Editing a nanobody against a UPF0235 protein

The target is the UPF0235 protein SAMN02745702_02688 from Desulfovibrionaceae.

Target sequence: MPLPEYAKQHDSEHWTLDVWVQPGAKKSQVEGLHDGCLKIRLMAPAVENKANKALVAFIAKELSLKKNKVQIFRGEKNRRKTVMVEAGAEPSWPV

Starting nanobody, numbered sequentially: QVQLQESGGGLVQPGGSLRLSCAASGTTLKNSFLGWYRQAPGKERELVASISDGSSTAYAESVEGRFTISRDNVKNTLYLQMNSLKPEDTAMYYCRDFDRESWGQGTQVTVSS

In silico complex, binder last:
Amino acid sequence: MPLPEYAKQHDSEHWTLDVWVQPGAKKSQVEGLHDGCLKIRLMAPAVENKANKALVAFIAKELSLKKNKVQIFRGEKNRRKTVMVEAGAEPSWPV
Amino acid sequence: QVQLQESGGGLVQPGGSLRLSCAASGTTLKNSFLGWYRQAPGKERELVASISDGSSTAYAESVEGRFTISRDNVKNTLYLQMNSLKPEDTAMYYCRDFDRESWGQGTQVTVSS
């Protein structure tokens, strides 16, 4: 099956997602695509540590993974981030 | 043209230590998402350690607390410090640049008494 434009598989248990994060939202939600990235509005202040922690929790919930299986590996200080996930099977992609 | 060259493997007794190196040419590792994989005979390659462009690190549960990944941007080299080695750590170890989907040729680590 083809992966979404924002997702790439690196081995049998690891995928990355390119995400575009907009903090300061009233609720966290997937908002479609932005420039090939999964656009996420995040209910968190625009403070790096809090926004990143909220992003990890949100993605873990969306993909039904434990939080320790989700880590930001690129762009920790940028809106555009790359997130790696570890899973036993291909995740169910939000869009 | 990006090339990755691993070194530092060898034969070591259980409890011993080794430091693997991965030298890069044709690119800088400074902004790269990098990792170390290993492959034991008859098994799939597995990711054992990774380091983000911001130098955040992650480890497989089987090596956490014993292995340390690091990057030297001046020498353009990725390292894996392996301590408290066990026979189950015996494998060919590969450096990977996730951004360029590049692999090195590997360096053998053998842990045997």
């Amino acid at each position: 099956m083809p992966l979404p434009e924002y997702a790439k598989q690196h081995d049998s248990e690891h995928w990355t997602l390119d995400v575009w994060v907009q903090p300061g939202a009233k609720k966290s939600q997937v908002e479609g695509l932005h420039d090939g990235c999964l656009k996420i509005r995040l209910m968190a202040p625009a403070v790096e540590n809090k926004a990143n922690k909220a992003l990890v929790a949100f993605i873990a919930k969306e993909l039904s993974l434990k939080k320790n299986k989700v880590q930001i590996f690129r762009g920790e200080k940028n809106r555009r981030k790359t997130v790696m996930v570890e899973a036993g099977a291909e995740p169910s992609w939000p869009v | 043209q990006v090339q990755l060259q691993e070194s530092g493997g060898g034969l070591v007794q259980p409890g011993g230590s080794l430091r693997l190196s991965c030298a890069a040419s044709g690119t800088t590792l400074k902004n790269s998402f990098l990792g170390w994989y290993r492959q034991a005979p008859g098994k799939e390659r597995e990711l054992v350690a990774s380091i983000s462009d911001g130098s955040s690190t992650a480890y497989a549960e089987s090596v956490e607390g014993r292995f340390t990944i690091s990057r030297d941007n001046v020498k353009n080299t990725l390292y894996l410090q392996m301590n408290s080695l066990k026979p189950e750590d015996t494998a060919m170890y590969y450096c990977r640049d996730f951004d360029r989907e590049s692999w090195g040729q590997g360096t053998q680590v053998t842990v045997s008494s």

Every structure here is a computed model, and every binding outcome is a prediction rather than a measurement.

The nanobody's Asp53, in CDR2, makes a backbone-to-backbone hydrogen bond with target Phe73 and rests against target Arg74. Is D53P likely to harm binding? Yes, it likely is. The model finds no reliable placement for this design, perhaps because proline restricts the backbone and lacks an amide hydrogen to donate. The starting design remains the template for further edits.

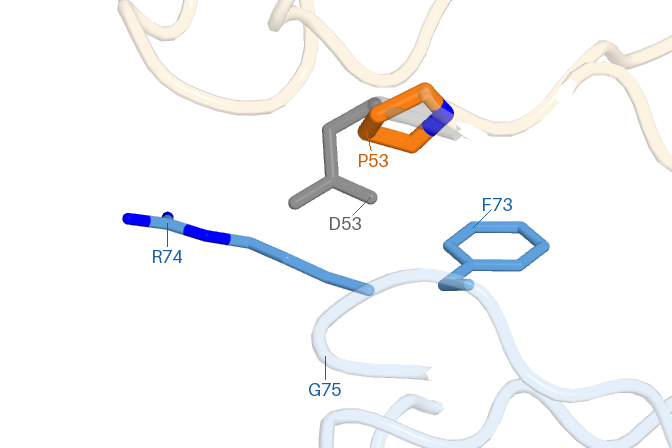
D53P, with the old side chain gray, the new one orange, and target Phe73, Arg74 and Gly75 blue. These views use one predicted model apiece and draw its polar contacts as dashes; a bond that most other predictions lack is treated as absent in the text.

Ser56 in CDR2 hydrogen-bonds to target Glu76, while Phe98 in CDR3 lies against target His10 and Met84. Does S56Y/F98Y do anything to binding at all? Yes, it is predicted to weaken it. The resulting complex is uncertain, and neither tyrosine can be blamed individually.

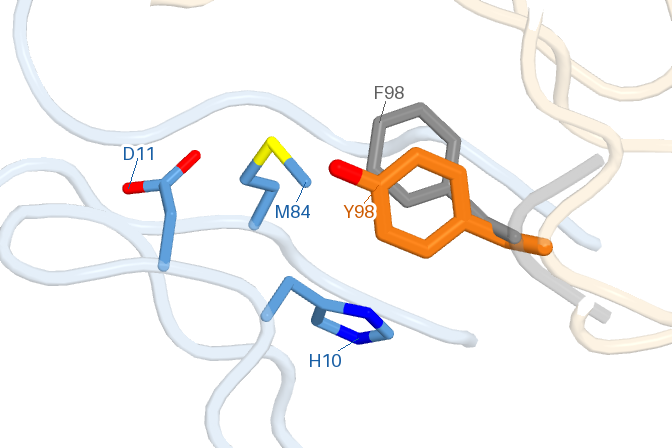
F98Y laid onto the template's pose, beside target His10, Asp11 and Met84.

What should F98T, replacing only the ring against target His10 and Met84, mean for engagement? Probably weaker engagement. No convincing pose emerges, and threonine may be too short and polar for this patch.

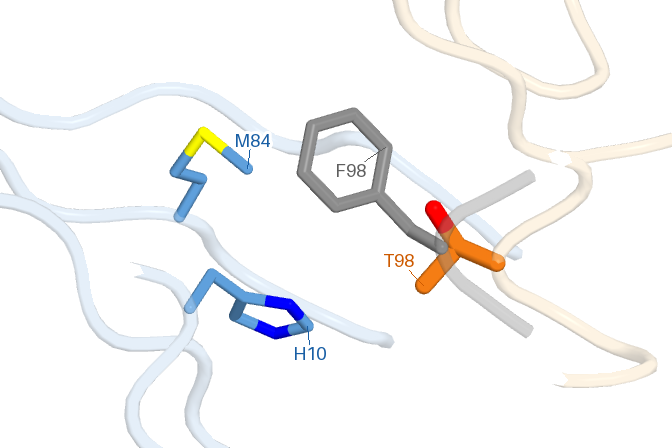
F98T near target His10 and Met84.

Ser52 in CDR2 sits against target Phe73. Would S52G help or hurt the interaction? It is predicted to help greatly, and this design becomes the template. Gly52 only grazes Phe73, while binder Phe33 gains contact with target Thr16 and Ser56 loses its bond to target Glu76. Removing the side chain may let the loop settle more comfortably around the target's ring.

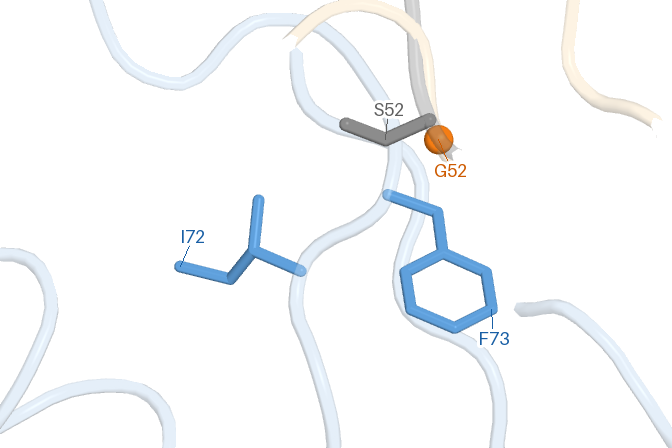
S52G beside target Ile72 and Phe73.

F98V swaps the ring touching target His10 and Met84 for a small hydrophobic group. Is binding tighter, looser or the same? Much looser, by prediction. The model cannot place this design with confidence. Valine, like threonine, is short and branches near the backbone, suggesting that hydrophobicity without reach is insufficient.

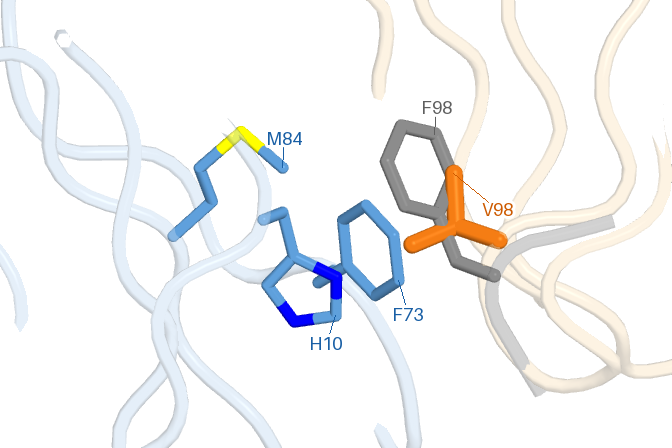
F98V with target His10, Phe73 and Met84.

Ser32 in CDR1 just brushes target Arg74, and Phe98 still meets target His10 and Met84. How would S32T/F98L change engagement? It strengthens predicted engagement, and both edits join the template. Thr32 remains at the fringe, Leu98 keeps the His10 contact without Met84, and binder Glu101 gains a hydrogen bond to target His10. Leucine may leave room for that bond, though either edit could contribute.

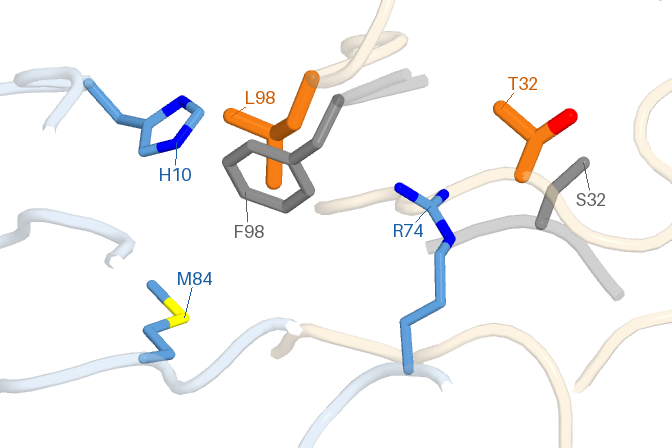
S32T/F98L with target His10, Arg74 and Met84.

Asn31 in CDR1 hydrogen-bonds through its backbone to target Arg74. Is N31G likely to be harmful? No, it is likely neutral, and the template keeps asparagine. Gly31 hardly meets Arg74, so the original bond probably contributes little.

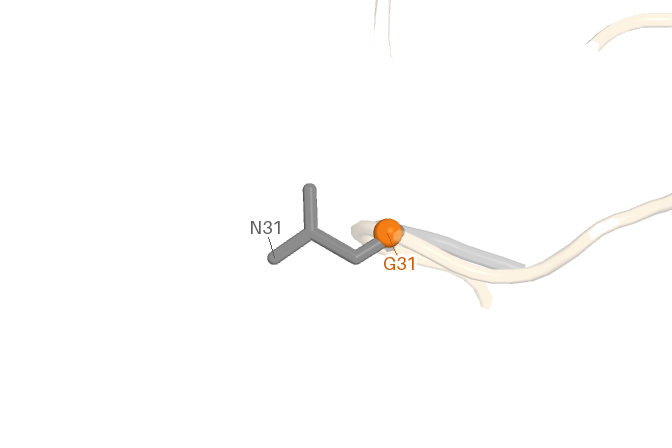
Close-up of N31G, with no target residue near enough to draw.

Ala58 in CDR2 nestles against target Phe73. Does A58E affect binding at all? Yes, it sharply weakens predicted binding. No dependable complex results, plausibly because a larger, charged side chain fits poorly beside the aromatic ring.

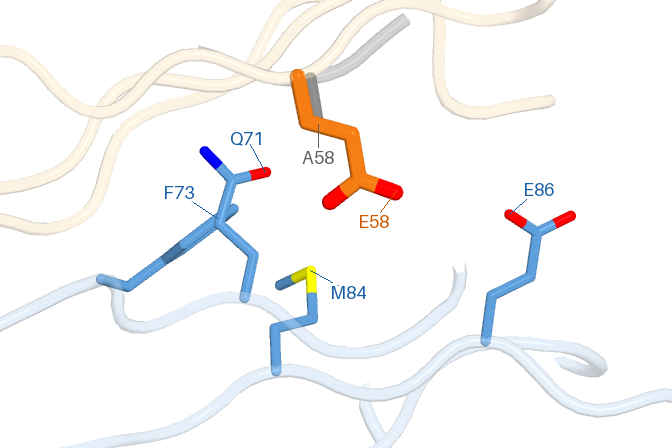
A58E among target Gln71, Phe73, Met84 and Glu86.

The template's Leu98 leans on target His10. What consequence should we expect from L98Y? Probably much weaker engagement. Tyr98 reaches both His10 and Met84 on the target, but binder Glu101 loses its bond to His10. Since phenylalanine is workable here, the added hydroxyl may be costly to bury.

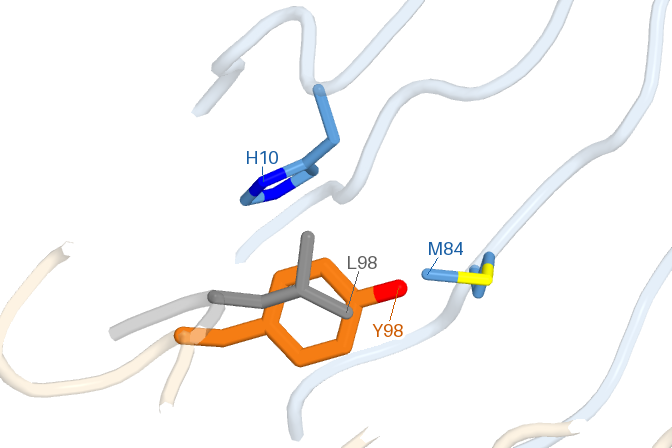
L98Y beside target His10 and Met84.

In CDR2, Ile51 skims target Phe73, while Asp53 pairs with that residue's backbone and contacts target Arg74. Would I51V/D53I help or hurt? It is expected to hurt badly. The model settles on no trustworthy pose. Isoleucine at 53 might disturb the backbone pairing, but its effect cannot be separated from the valine's.

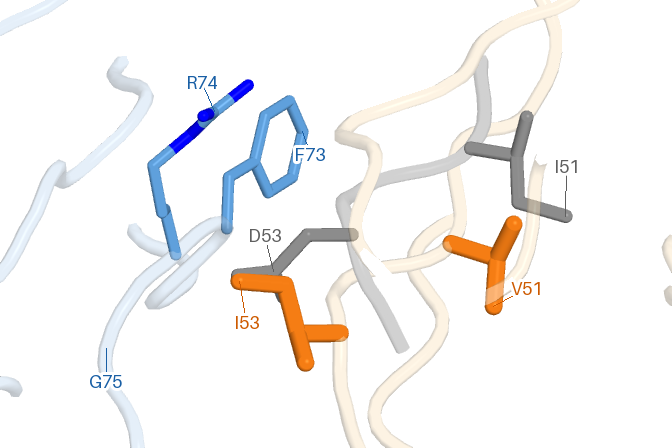
I51V/D53I near target Phe73, Arg74 and Gly75.

Phe33 in CDR1 spans target Thr16, Phe73 and Met84. What is the verdict on F33A: tighter, looser or the same? Far looser in the model. Ala33 retains only Phe73, and the nanobody shifts. Its Ser50 and Ser56 gain hydrogen bonds to target Gln71, and Ser55 to target Glu76, while Asn31 loses its bond to target Arg74 and framework Tyr37 lets go of target Asp11. Hydrophobic bulk at 33 seems to hold the pose in place.

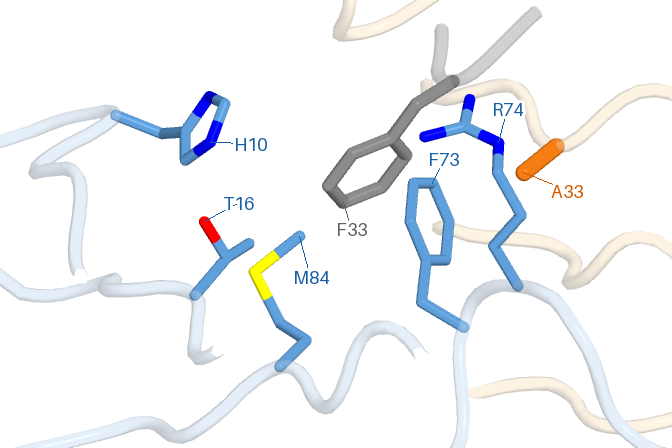
F33A with target His10, Thr16, Phe73, Arg74 and Met84.

Binder Asp53 lies along target Phe73 and Arg74, and Leu98 touches target His10. How would D53E/L98F alter engagement? It leaves predicted engagement about unchanged, so the template stays. Glu53 preserves the old contacts and adds a hydrogen bond to the backbone of target Gly75. Phe98 regains target Met84, but binder Glu101 loses its bond to His10. These gains and losses may cancel.

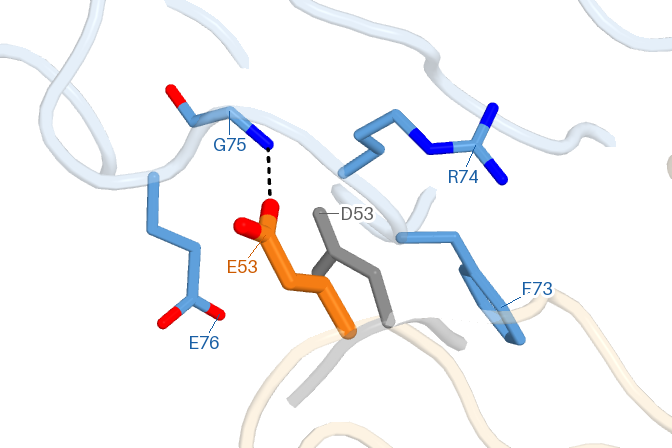
D53E alongside target Phe73, Arg74, Gly75 and Glu76.

Glu101 in CDR3 hydrogen-bonds to target His10. Is E101P likely to damage binding? Yes, likely severely. The design has no well-defined placement. Proline cannot make the side-chain bond and may also distort the loop.

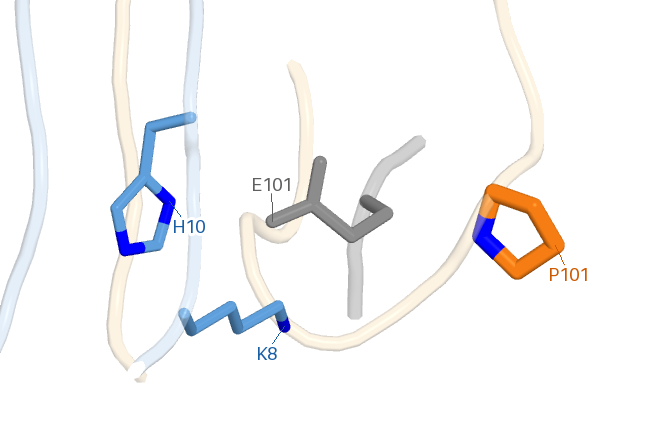
E101P near target Lys8 and His10.

L98Q puts an amide where the binder's leucine meets target His10. Does it do anything to binding? Yes, predicted binding weakens greatly. The model gives no reliable pose. Glutamine has enough length, so its polarity is the likelier problem.

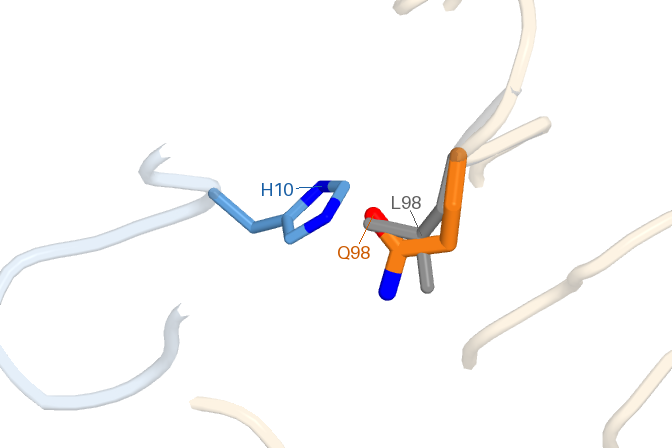
L98Q laid onto the template's pose, beside target His10.

In the current template, Ser56 hydrogen-bonds to the backbone of target Ile72. What should follow from S56D? Probably far weaker engagement. Asp56 brings a negative charge close to target Glu76, and the repulsion presumably outweighs a new contact between framework Leu47 and target Met84.

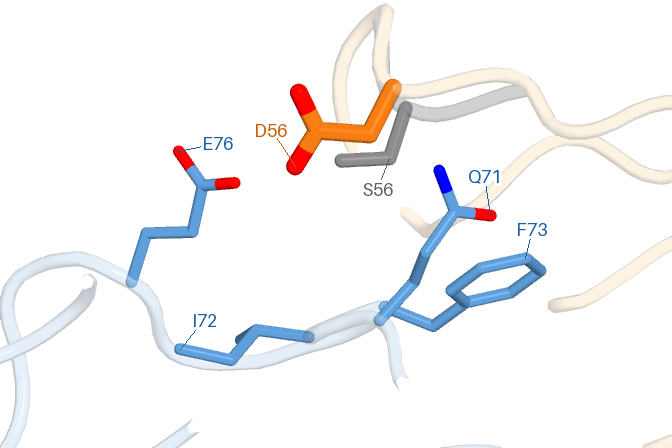
S56D with target Gln71, Ile72, Phe73 and Glu76.

Binder Phe33 still covers target Thr16, Phe73 and Met84. Would F33I help or hurt? It is predicted to help a great deal, and the edit enters the template. Ile33 fits against target Phe73, Arg74 and Thr82. Binder Ser56 now also touches Phe73, and the backbone of Asp99 bonds to target Lys8, although Glu101 loses its bond to target His10. Isoleucine may supply the bulk alanine lacks in a shape that seats better than a ring.

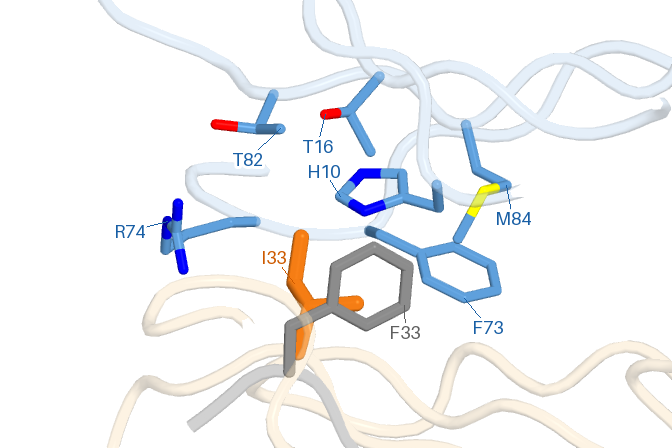
F33I among target His10, Thr16, Phe73, Arg74, Thr82 and Met84.

Besides its backbone bond to target Lys8, Asp99 in CDR3 forms a salt bridge with target Arg74, whereas Ile51 scarcely reaches target Phe73. Is I51Y/D99L tighter, looser or the same? Predicted binding is much looser. Tyr51 stays marginal, and Leu99 touches Arg74 but makes neither polar link. Binder Ile33 and Ser56 lose contact with target Arg74 and Phe73, respectively, and Asp53 loses a bond to target Gly75. The missing charge pair is a plausible cause, though the tyrosine may contribute.

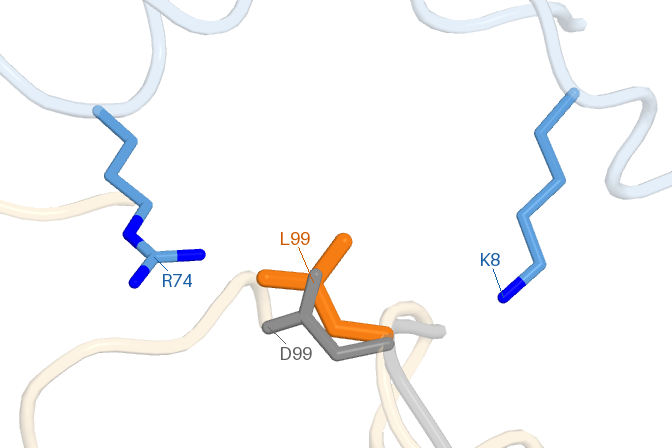
D99L beside target Lys8 and Arg74.

Ser50 in CDR2 rests on target Phe73. How would S50R change engagement? It weakens modelled engagement greatly. Arg50 hydrogen-bonds to target His14 and lies against His14, Phe73 and Met84, while binder Leu47 loses its His14 contact. The added contacts do not explain the decline, but burying a bulky charge may cost more than they return.

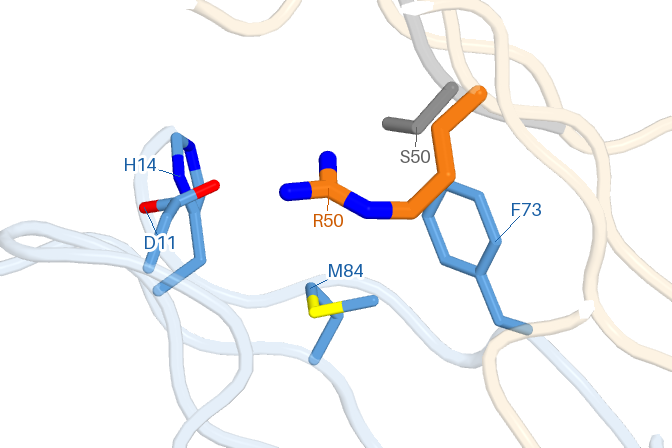
S50R with target Asp11, His14, Phe73 and Met84.

The best design overall carries S32T/F33I/S52G/F98L. It is predicted to bind far better than the starting nanobody, and its interface is modelled with confidence.

Final sequence: QVQLQESGGGLVQPGGSLRLSCAASGTTLKNTILGWYRQAPGKERELVASIGDGSSTAYAESVEGRFTISRDNVKNTLYLQMNSLKPEDTAMYYCRDLDRESWGQGTQVTVSS

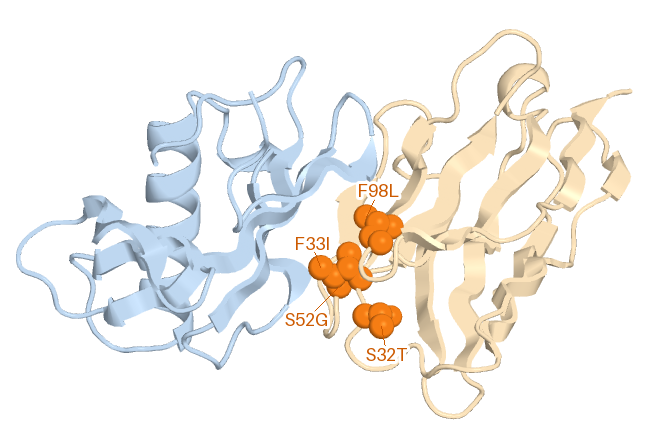
The final complex, with the target pale blue, the binder pale orange and side chains changed from the start shown as orange spheres.

The predictions favor a close, uncrowded fit around target Phe73. On the binder, that means a compact hydrophobic isoleucine at 33, glycine at 52, and small residues at 50, 56 and 58. Position 53 pairs backbones with Phe73, using aspartate or possibly glutamate. Against target His10, binder position 98 prefers a nonpolar side chain with reach, either leucine or phenylalanine. The favored design also keeps Asp99 paired with target Arg74, Glu101 against target Lys8, and framework Tyr37 and Leu47 on target Asp11 and His14.

The predictions disfavor proline at binder positions 53 and 101, alanine at 33, and short or polar side chains at 98. They also argue against crowding target Phe73 with large charged residues at 50 or 58, and against placing a negative charge at 56, next to target Glu76.